Interviewer: The starting design is a 64-residue minibinder against a YchJ-like middle NTF2-like domain-containing protein from Gammaproteobacteria.

The target sequence is: MSGKSVAKTPKQLMRARFSAYTIGGHGQYLMDTWHPAYSRGNTANSLSLKTHDWRSLQILRAGQDGNKGGVEFVADFVDNQGVLQRHHEMSYFERHKGRWYYTDGRVDIRPIEQAKDAG

The starting binder is: MSFSKKELLASLINRAKAKVAEYSRELERLQKSGKASPAEIQRAKDRLAGWKQILADLEAEYAQ

Backbone model:
């Protein structure tokens, strides 16, 4: 999560931002890679806090057309009450001056049955 | 897996439609509250108009 590597695709950016969220302490990277028109009301300090116990990430689709990008993914997490939740998101990205930025996402979060994790 | 161009445009169109619906409801809420300032109402109108233009541009591109 350093400024030494710039994501070249929406998929790379999405993975890097997901890692930043799961590790915690990388809110400045998250702000730097979030389009400023969409990030209002957030700060690097608040984004540095861990939000969820993320357990998995599965990217379903990713792509770009010109300066527009999209990544569809599923990420499972355990919430504050110990319930396994499935975060399904269609994330959108824009490229400006050669750099990709996250803009926003359409999110659906649903609890999933806590089958034994014998999987 | 990757998006085809048409699949990505369709996803962007669906997002723009959702934004238009969201900001239409927000504008209605502000107008009905009786508590919103004229500036708040104008900003909500501008945001809605902007997303309607984005949607129109995407639909035109998709049709090509």
């Amino acid at each position: 999560m350093s400024g030494k590597s710039v994501a070249k695709t929406p998929k790379q950016l999405m993975r890097a931002r997901f890692s930043a969220y799961t590790i915690g302490g990388h809110g400045q990277y998250l702000m730097d890679t979030w389009h400023p028109a969409y990030s209002r009301g957030n700060t690097a300090n608040s984004l540095s806090l861990k939000t969820h116990d993320w357990r998995s990430l599965q990217i379903l689709r990713a792509g770009q057309d010109g300066n527009k990008g999209g990544v569809e993914f599923v990420a499972d997490f355990v919430d504050n009450q110990g319930v396994l939740q499935r975060h399904h998101e269609m994330s959108y990205f824009e490229r400006h001056k050669g750099r990709w930025y996250y803009t926003d996402g359409r999110v659906d979060i649903r609890p999933i049955e806590q089958a034994k994790d014998a999987g | 897996m990757s998006f085809s161009k048409k699949e990505l445009l369709a996803s962007l169109i669906n997002r723009a439609k959702a934004k238009v619906a969201e900001y239409s409801r927000e504008l209605e809420r502000l107008q009905k509250s009786g508590k919103a300032s004229p500036a708040e109402i104008q900003r909500a109108k501008d945001r809605l108009a902007g997303w309607k233009q984005i949607l129109a541009d995407l639909e035109a591109e998709y049709a090509q």

How does it sit?

Designer: Its opening loop and first helix lie across the target's strands. Binder M1 and F3 form backbone hydrogen bonds with target A62, and the F3 ring covers target R61, A62, G63, G70 and M90. Along the helix, binder L8 rests on target Q64, D65 and G69, binder S11 and L12 meet target Y92, and binder R15 and K19 form salt bridges with target D104. All structures and binding changes here are computed, not measured.

Interviewer: Does the M1→I variant bind the target less or more avidly than the start?

Designer: More avidly, the predictions say. Like methionine, isoleucine lies against target L60 and R61 and keeps the backbone bond to A62, so the contacts don't explain the gain. This variant becomes the baseline, the best design so far, on which replacements are made.

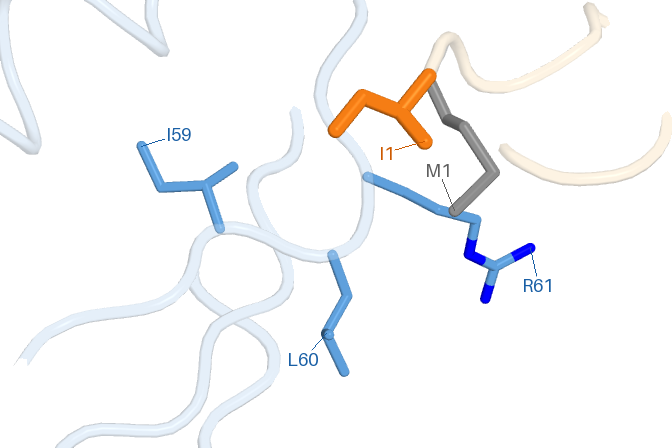
Binder M1→I beside target I59, L60 and R61, with the old side chain gray, the new one orange and target residues blue. These views use one predicted model apiece and draw its polar contacts as dashes; a bond that most other predictions lack is treated as absent in the text.

Interviewer: Does binding rise after I1→L with N14→E?

Designer: No, it is predicted to fall. Leucine adds a backbone hydrogen bond to target L60 but gives up the packing against L60 and R61. Binder position 14, in the first helix, only grazes target R106 before and after. Lost packing may be the cost, but neither replacement is tested alone. The baseline keeps I1 and N14.

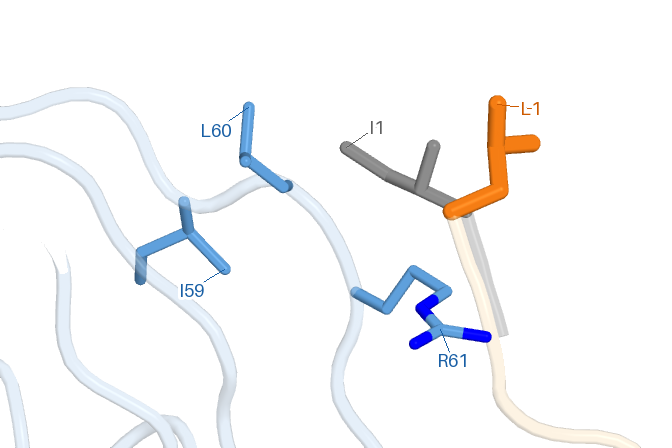
Binder I1→L beside target I59, L60 and R61.

Interviewer: True or false: S11→G with L12→M changes binding very little.

Designer: False; predicted binding improves greatly. Glycine gives up serine's hydrogen bonds to target Y92, while methionine lies against target Y92 and T103, where leucine met K68 and Y92. The binder shifts, gaining hydrogen bonds from its S2 to target R61 and from its K5 to target D65 and N67. Binder F3 loses its backbone bond to target A62, and binder L8 leaves target Q64 and D65.

Removing a side chain may let the helix settle differently, with flexible methionine adapting, though the credit can't be divided. Both replacements join I1 in the baseline.

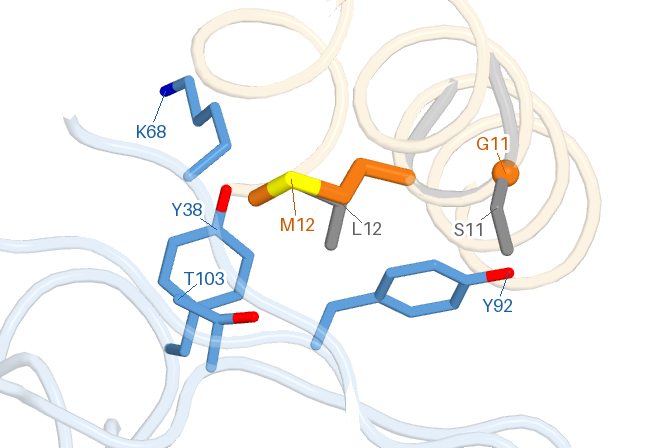
Binder S11→G and L12→M near target Y38, K68, Y92 and T103, with the old binder laid onto the new pose.

Interviewer: Does the R15→K variant gain or lose affinity?

Designer: It loses a great deal of predicted affinity. From the first helix, arginine stretches over target Y92, D104, G105 and R106, forming a salt bridge with D104 and a hydrogen bond to the G105 backbone. Lysine keeps that hydrogen bond but loses the bridge and the packing with Y92 and R106. Elsewhere, binder R47 comes close to the like-charged target R40. Positive charge alone seems insufficient, perhaps because arginine's broad, flat tip can pack and bond at once. R15 stays.

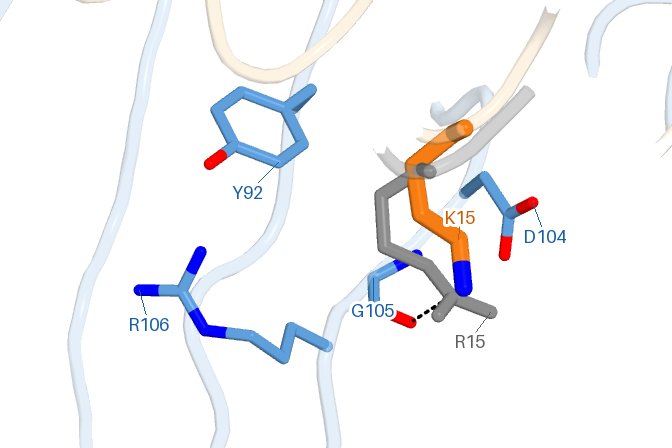
Binder R15→K with target Y92, D104, G105 and R106.

Interviewer: With L58→F and E61→D, does the variant bind less or more avidly than the baseline?

Designer: Far less avidly, as modelled. Both sit in the second helix. Phenylalanine presses against target K68 and E94, where leucine only brushed Y38 and K68. Aspartate, shorter than glutamate, loses the salt bridge to target K68, and binder K5 loses contact with target N67 and K68. Either replacement could be disturbing the arrangement around that target lysine, and neither is kept.

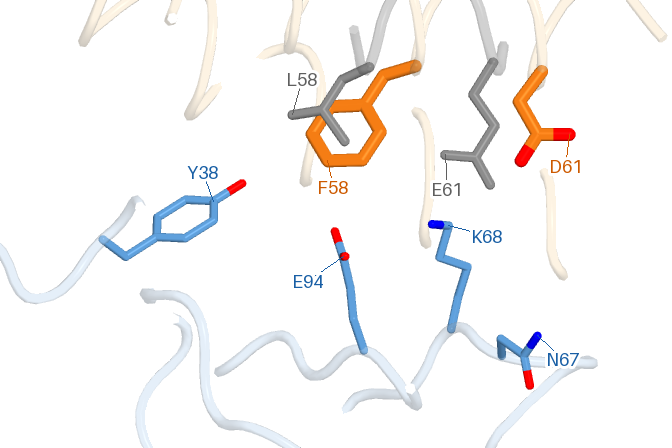
Binder L58→F and E61→D with target Y38, N67, K68 and E94.

Interviewer: Does binding rise after S2→G?

Designer: No, it stays about flat in the prediction. This loop residue has a backbone hydrogen bond to target R61, which glycine preserves, so the serine side chain appears to add little. The baseline retains S2.

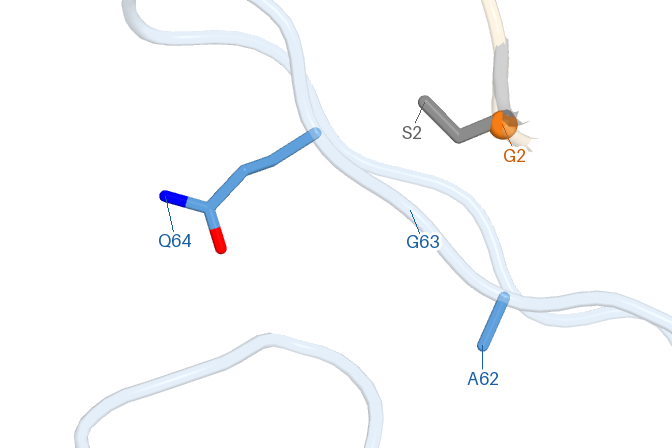
Binder S2→G near target A62, G63 and Q64.

Interviewer: True or false: F3→E with L9→N makes very little difference.

Designer: False; computed binding deteriorates sharply. In the baseline, F3 covers the target patch around G63, G70 and M90, and binder L9, in the first helix, leans on target K68. The variant can't be placed reliably, so its contacts are unknown. Trading two hydrophobic side chains for polar ones plausibly removes important packing. Both are dropped.

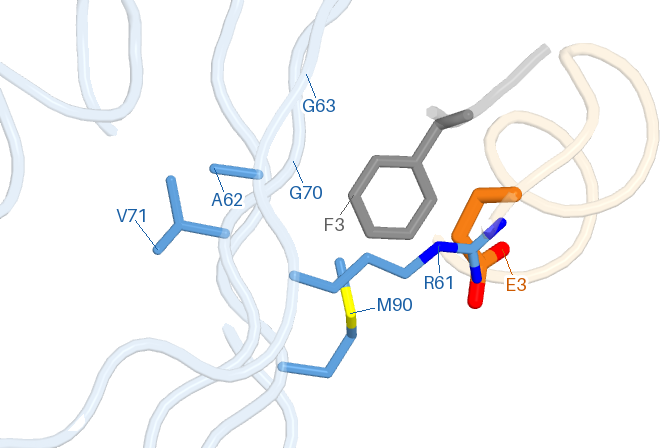
Binder F3→E laid onto the baseline pose, with target R61, A62, G63, G70, V71 and M90.

Interviewer: Tell me whether R15→M gains or loses affinity.

Designer: It is predicted to lose affinity heavily, and no dependable bound arrangement emerges. Methionine is long, but its side chain can supply neither arginine's salt bridge to target D104 nor its hydrogen bond to target G105. Together with the lysine result, that suggests both charge and shape matter. The baseline is unchanged.

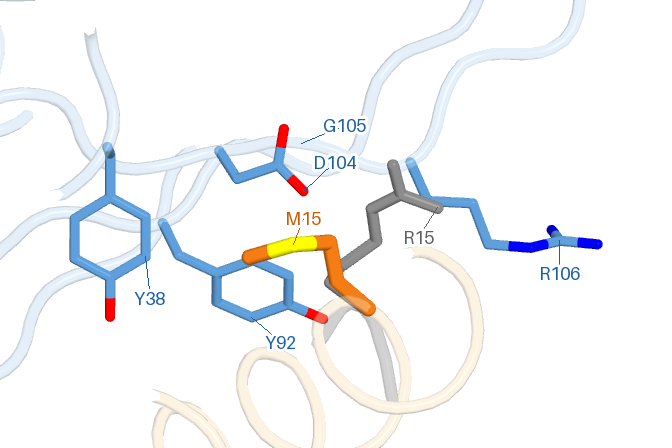
Binder R15→M laid onto the baseline pose, with target Y38, Y92, D104, G105 and R106.

Interviewer: Does W51→Y bind less or more avidly than the baseline?

Designer: About equally avidly, by prediction. Tryptophan in the second helix contacts target Y38 and D104, while tyrosine keeps only Y38. A smaller aromatic ring seems adequate here, but it offers no clear advantage, so W51 remains.

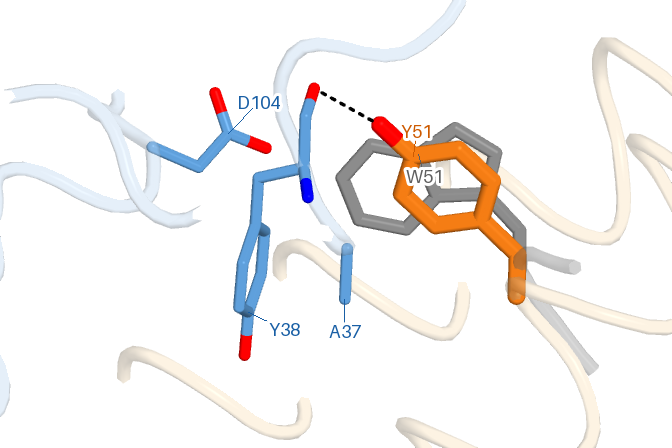
Binder W51→Y with target A37, Y38 and D104.

Interviewer: Does binding go up after G11→F?

Designer: No, predicted binding falls steeply. Glycine hardly meets target Y92, whereas phenylalanine reaches target G70, E72, M90 and Y92. But the binder moves: its F3 leaves target M90, and the backbone bonds from its S2 and K5 to target R61 and D65 disappear, although those to target A62 return. The ring probably wedges the helix out of a better position, so added contacts needn't mean a better fit. G11 stays.

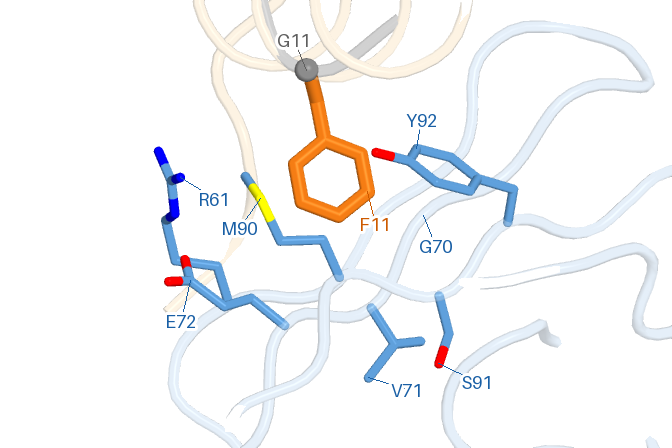
Binder G11→F with target R61, G70, V71, E72, M90, S91 and Y92, the old binder laid onto the new pose.

Interviewer: True or false: G11→P with M12→Q changes binding very little.

Designer: False; modelled binding deteriorates badly. Proline rests against target Y92, and glutamine keeps Y92 but loses methionine's contact with target T103. Binder R15 also stops packing against target Y92 and G105. Proline may strain the helix, and polar glutamine may suit this surface less well, but their effects can't be separated. Neither carries forward.

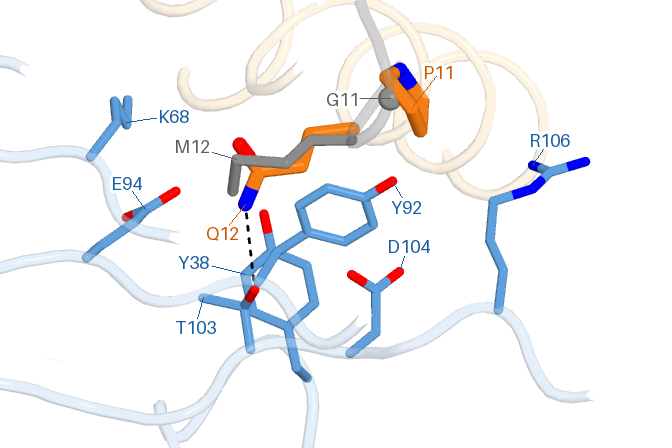
Binder G11→P and M12→Q with target Y38, K68, Y92, E94, T103, D104 and R106.

Interviewer: Does the variant with E7→R and L8→R gain or lose affinity?

Designer: It loses much of its predicted affinity and has no trustworthy pose. In the baseline's first helix, E7 forms a salt bridge with target R61, and binder L8 nestles against target K68, G69 and Y92. The arginines would put positive charge near target R61 and K68, so repulsion and crowding are reasonable suspects. The baseline stands.

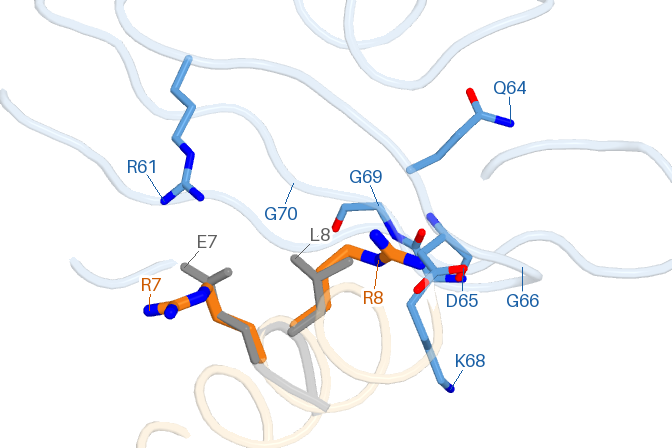
Binder E7→R and L8→R laid onto the baseline pose, with target R61, Q64, D65, G66, K68, G69 and G70.

Interviewer: Does S4→R bind less or more avidly?

Designer: Much less avidly, according to the prediction. Serine in this loop only skims target D65, and arginine finds no lasting partner. Yet the binder shifts, its S2 and E7 losing their bonds to target R61 and its K5 losing the bond to target N67. The local contacts don't explain why. S4 is retained.

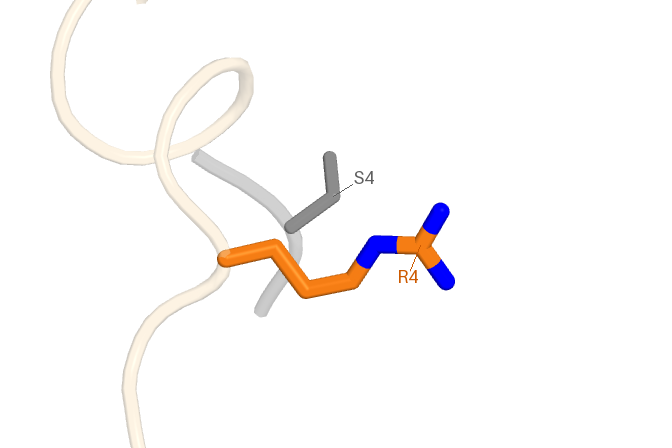
Binder S4→R, with the old binder laid onto the new pose and no target residue close enough to draw.

Interviewer: Does binding rise after I1→F with G11→E?

Designer: No, it is expected to fall a long way. Both original residues make only faint contact. Phenylalanine now lies against target L60 and R61, with a backbone bond to A62. Glutamate forms salt bridges with target R61 and R106, meets M90 and has a backbone bond to Y92. However, the pose changes, costing binder S2 and K5 their backbone bonds and taking binder F3 off target G63. That resembles G11→F and suggests bulk at position 11, without isolating it. Neither replacement is kept.

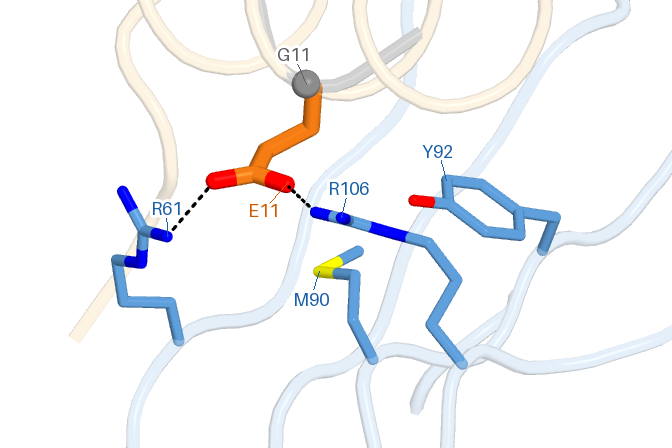
Binder G11→E with target R61, M90, Y92 and R106, the old binder laid onto the new pose.

Interviewer: True or false: I1→D with G11→V leaves binding much the same.

Designer: False; predicted binding deteriorates. Aspartate gains a backbone bond to target A62, while valine touches target M90 and has a backbone bond to Y92. Again the binder shifts, its S2 and K5 lose their backbone bonds, and its F3 leaves target G63. Even a modest side chain at position 11 may displace the helix, although aspartate could contribute. I1 and G11 remain.

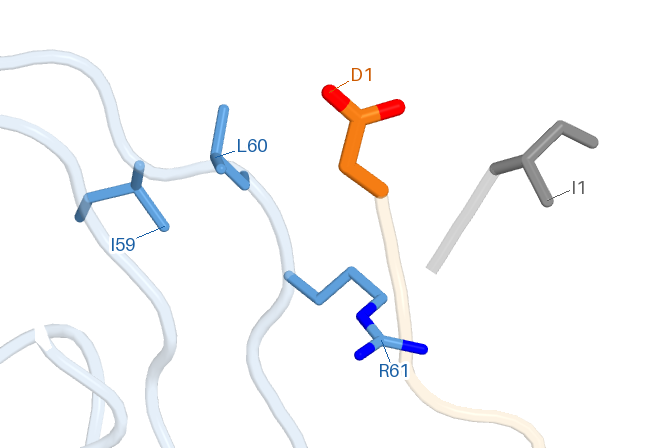
Binder I1→D with target I59, L60 and R61, the old binder laid onto the new pose.

Interviewer: Does F3→R gain or lose affinity?

Designer: It suffers a large predicted loss, and its placement is uncertain. Target G63 and G70 have no side chains, which probably leaves a flat surface suited to phenylalanine's ring. Arginine would bring charge onto that surface, beside the positive target R61. F3 stays.

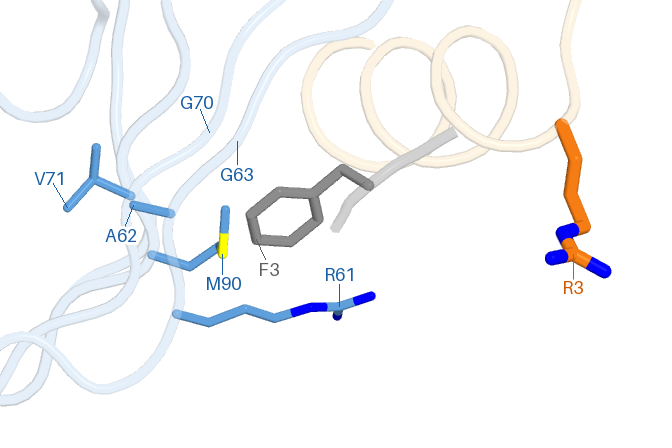
Binder F3→R laid onto the baseline pose, with target R61, A62, G63, G70, V71 and M90.

Interviewer: Does F3→L bind less or more avidly than the baseline?

Designer: Far less avidly, as computed. Of the whole patch phenylalanine covers, leucine merely brushes target R61. The binder shifts, and its S2 and E7 lose their bonds to that arginine. Being hydrophobic is apparently not enough, and the ring's breadth seems to matter. The baseline keeps F3.

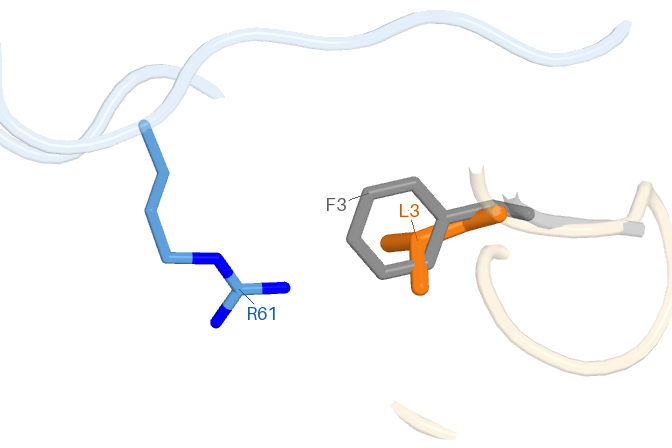
Binder F3→L with target R61, the old binder laid onto the new pose.

Interviewer: Which design ranks best overall?

Designer: The one carrying M1→I, S11→G and L12→M. It is predicted to bind far better than the start, with a confidently modelled interface.

Its sequence is: ISFSKKELLAGMINRAKAKVAEYSRELERLQKSGKASPAEIQRAKDRLAGWKQILADLEAEYAQ

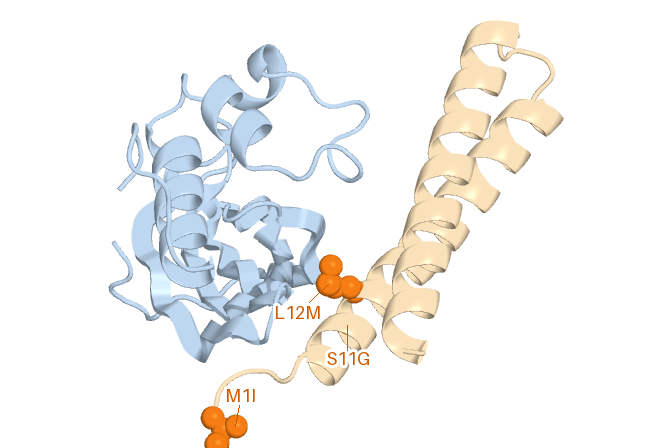
The whole final complex, with the target pale blue, the binder pale orange and side chains that differ from the start as orange spheres.

Interviewer: What does this target want from a binder?

Designer: The predictions favor phenylalanine at binder position 3, over target G63, G70 and M90, and arginine at position 15, against target D104 and G105. Between them they favor glycine at 11 paired with methionine at 12, beside target Y92. Isoleucine at 1 is preferred to methionine in the starting context.

Binder E7 and E61 supply acidic partners for target R61 and K68, while binder L8 and L9 supply hydrophobic packing, though the evidence for these comes from paired replacements. Binder K5 bonds to target D65 and N67, and binder W51 and I54 cover target Y38. Tyrosine is tolerated at binder position 51, as is glycine at 2.

The predictions argue against replacing binder F3 or R15, even with leucine or lysine respectively, against arginine at 4 or at 7 and 8 together, and against bulk at 11, however attractive its new contacts look.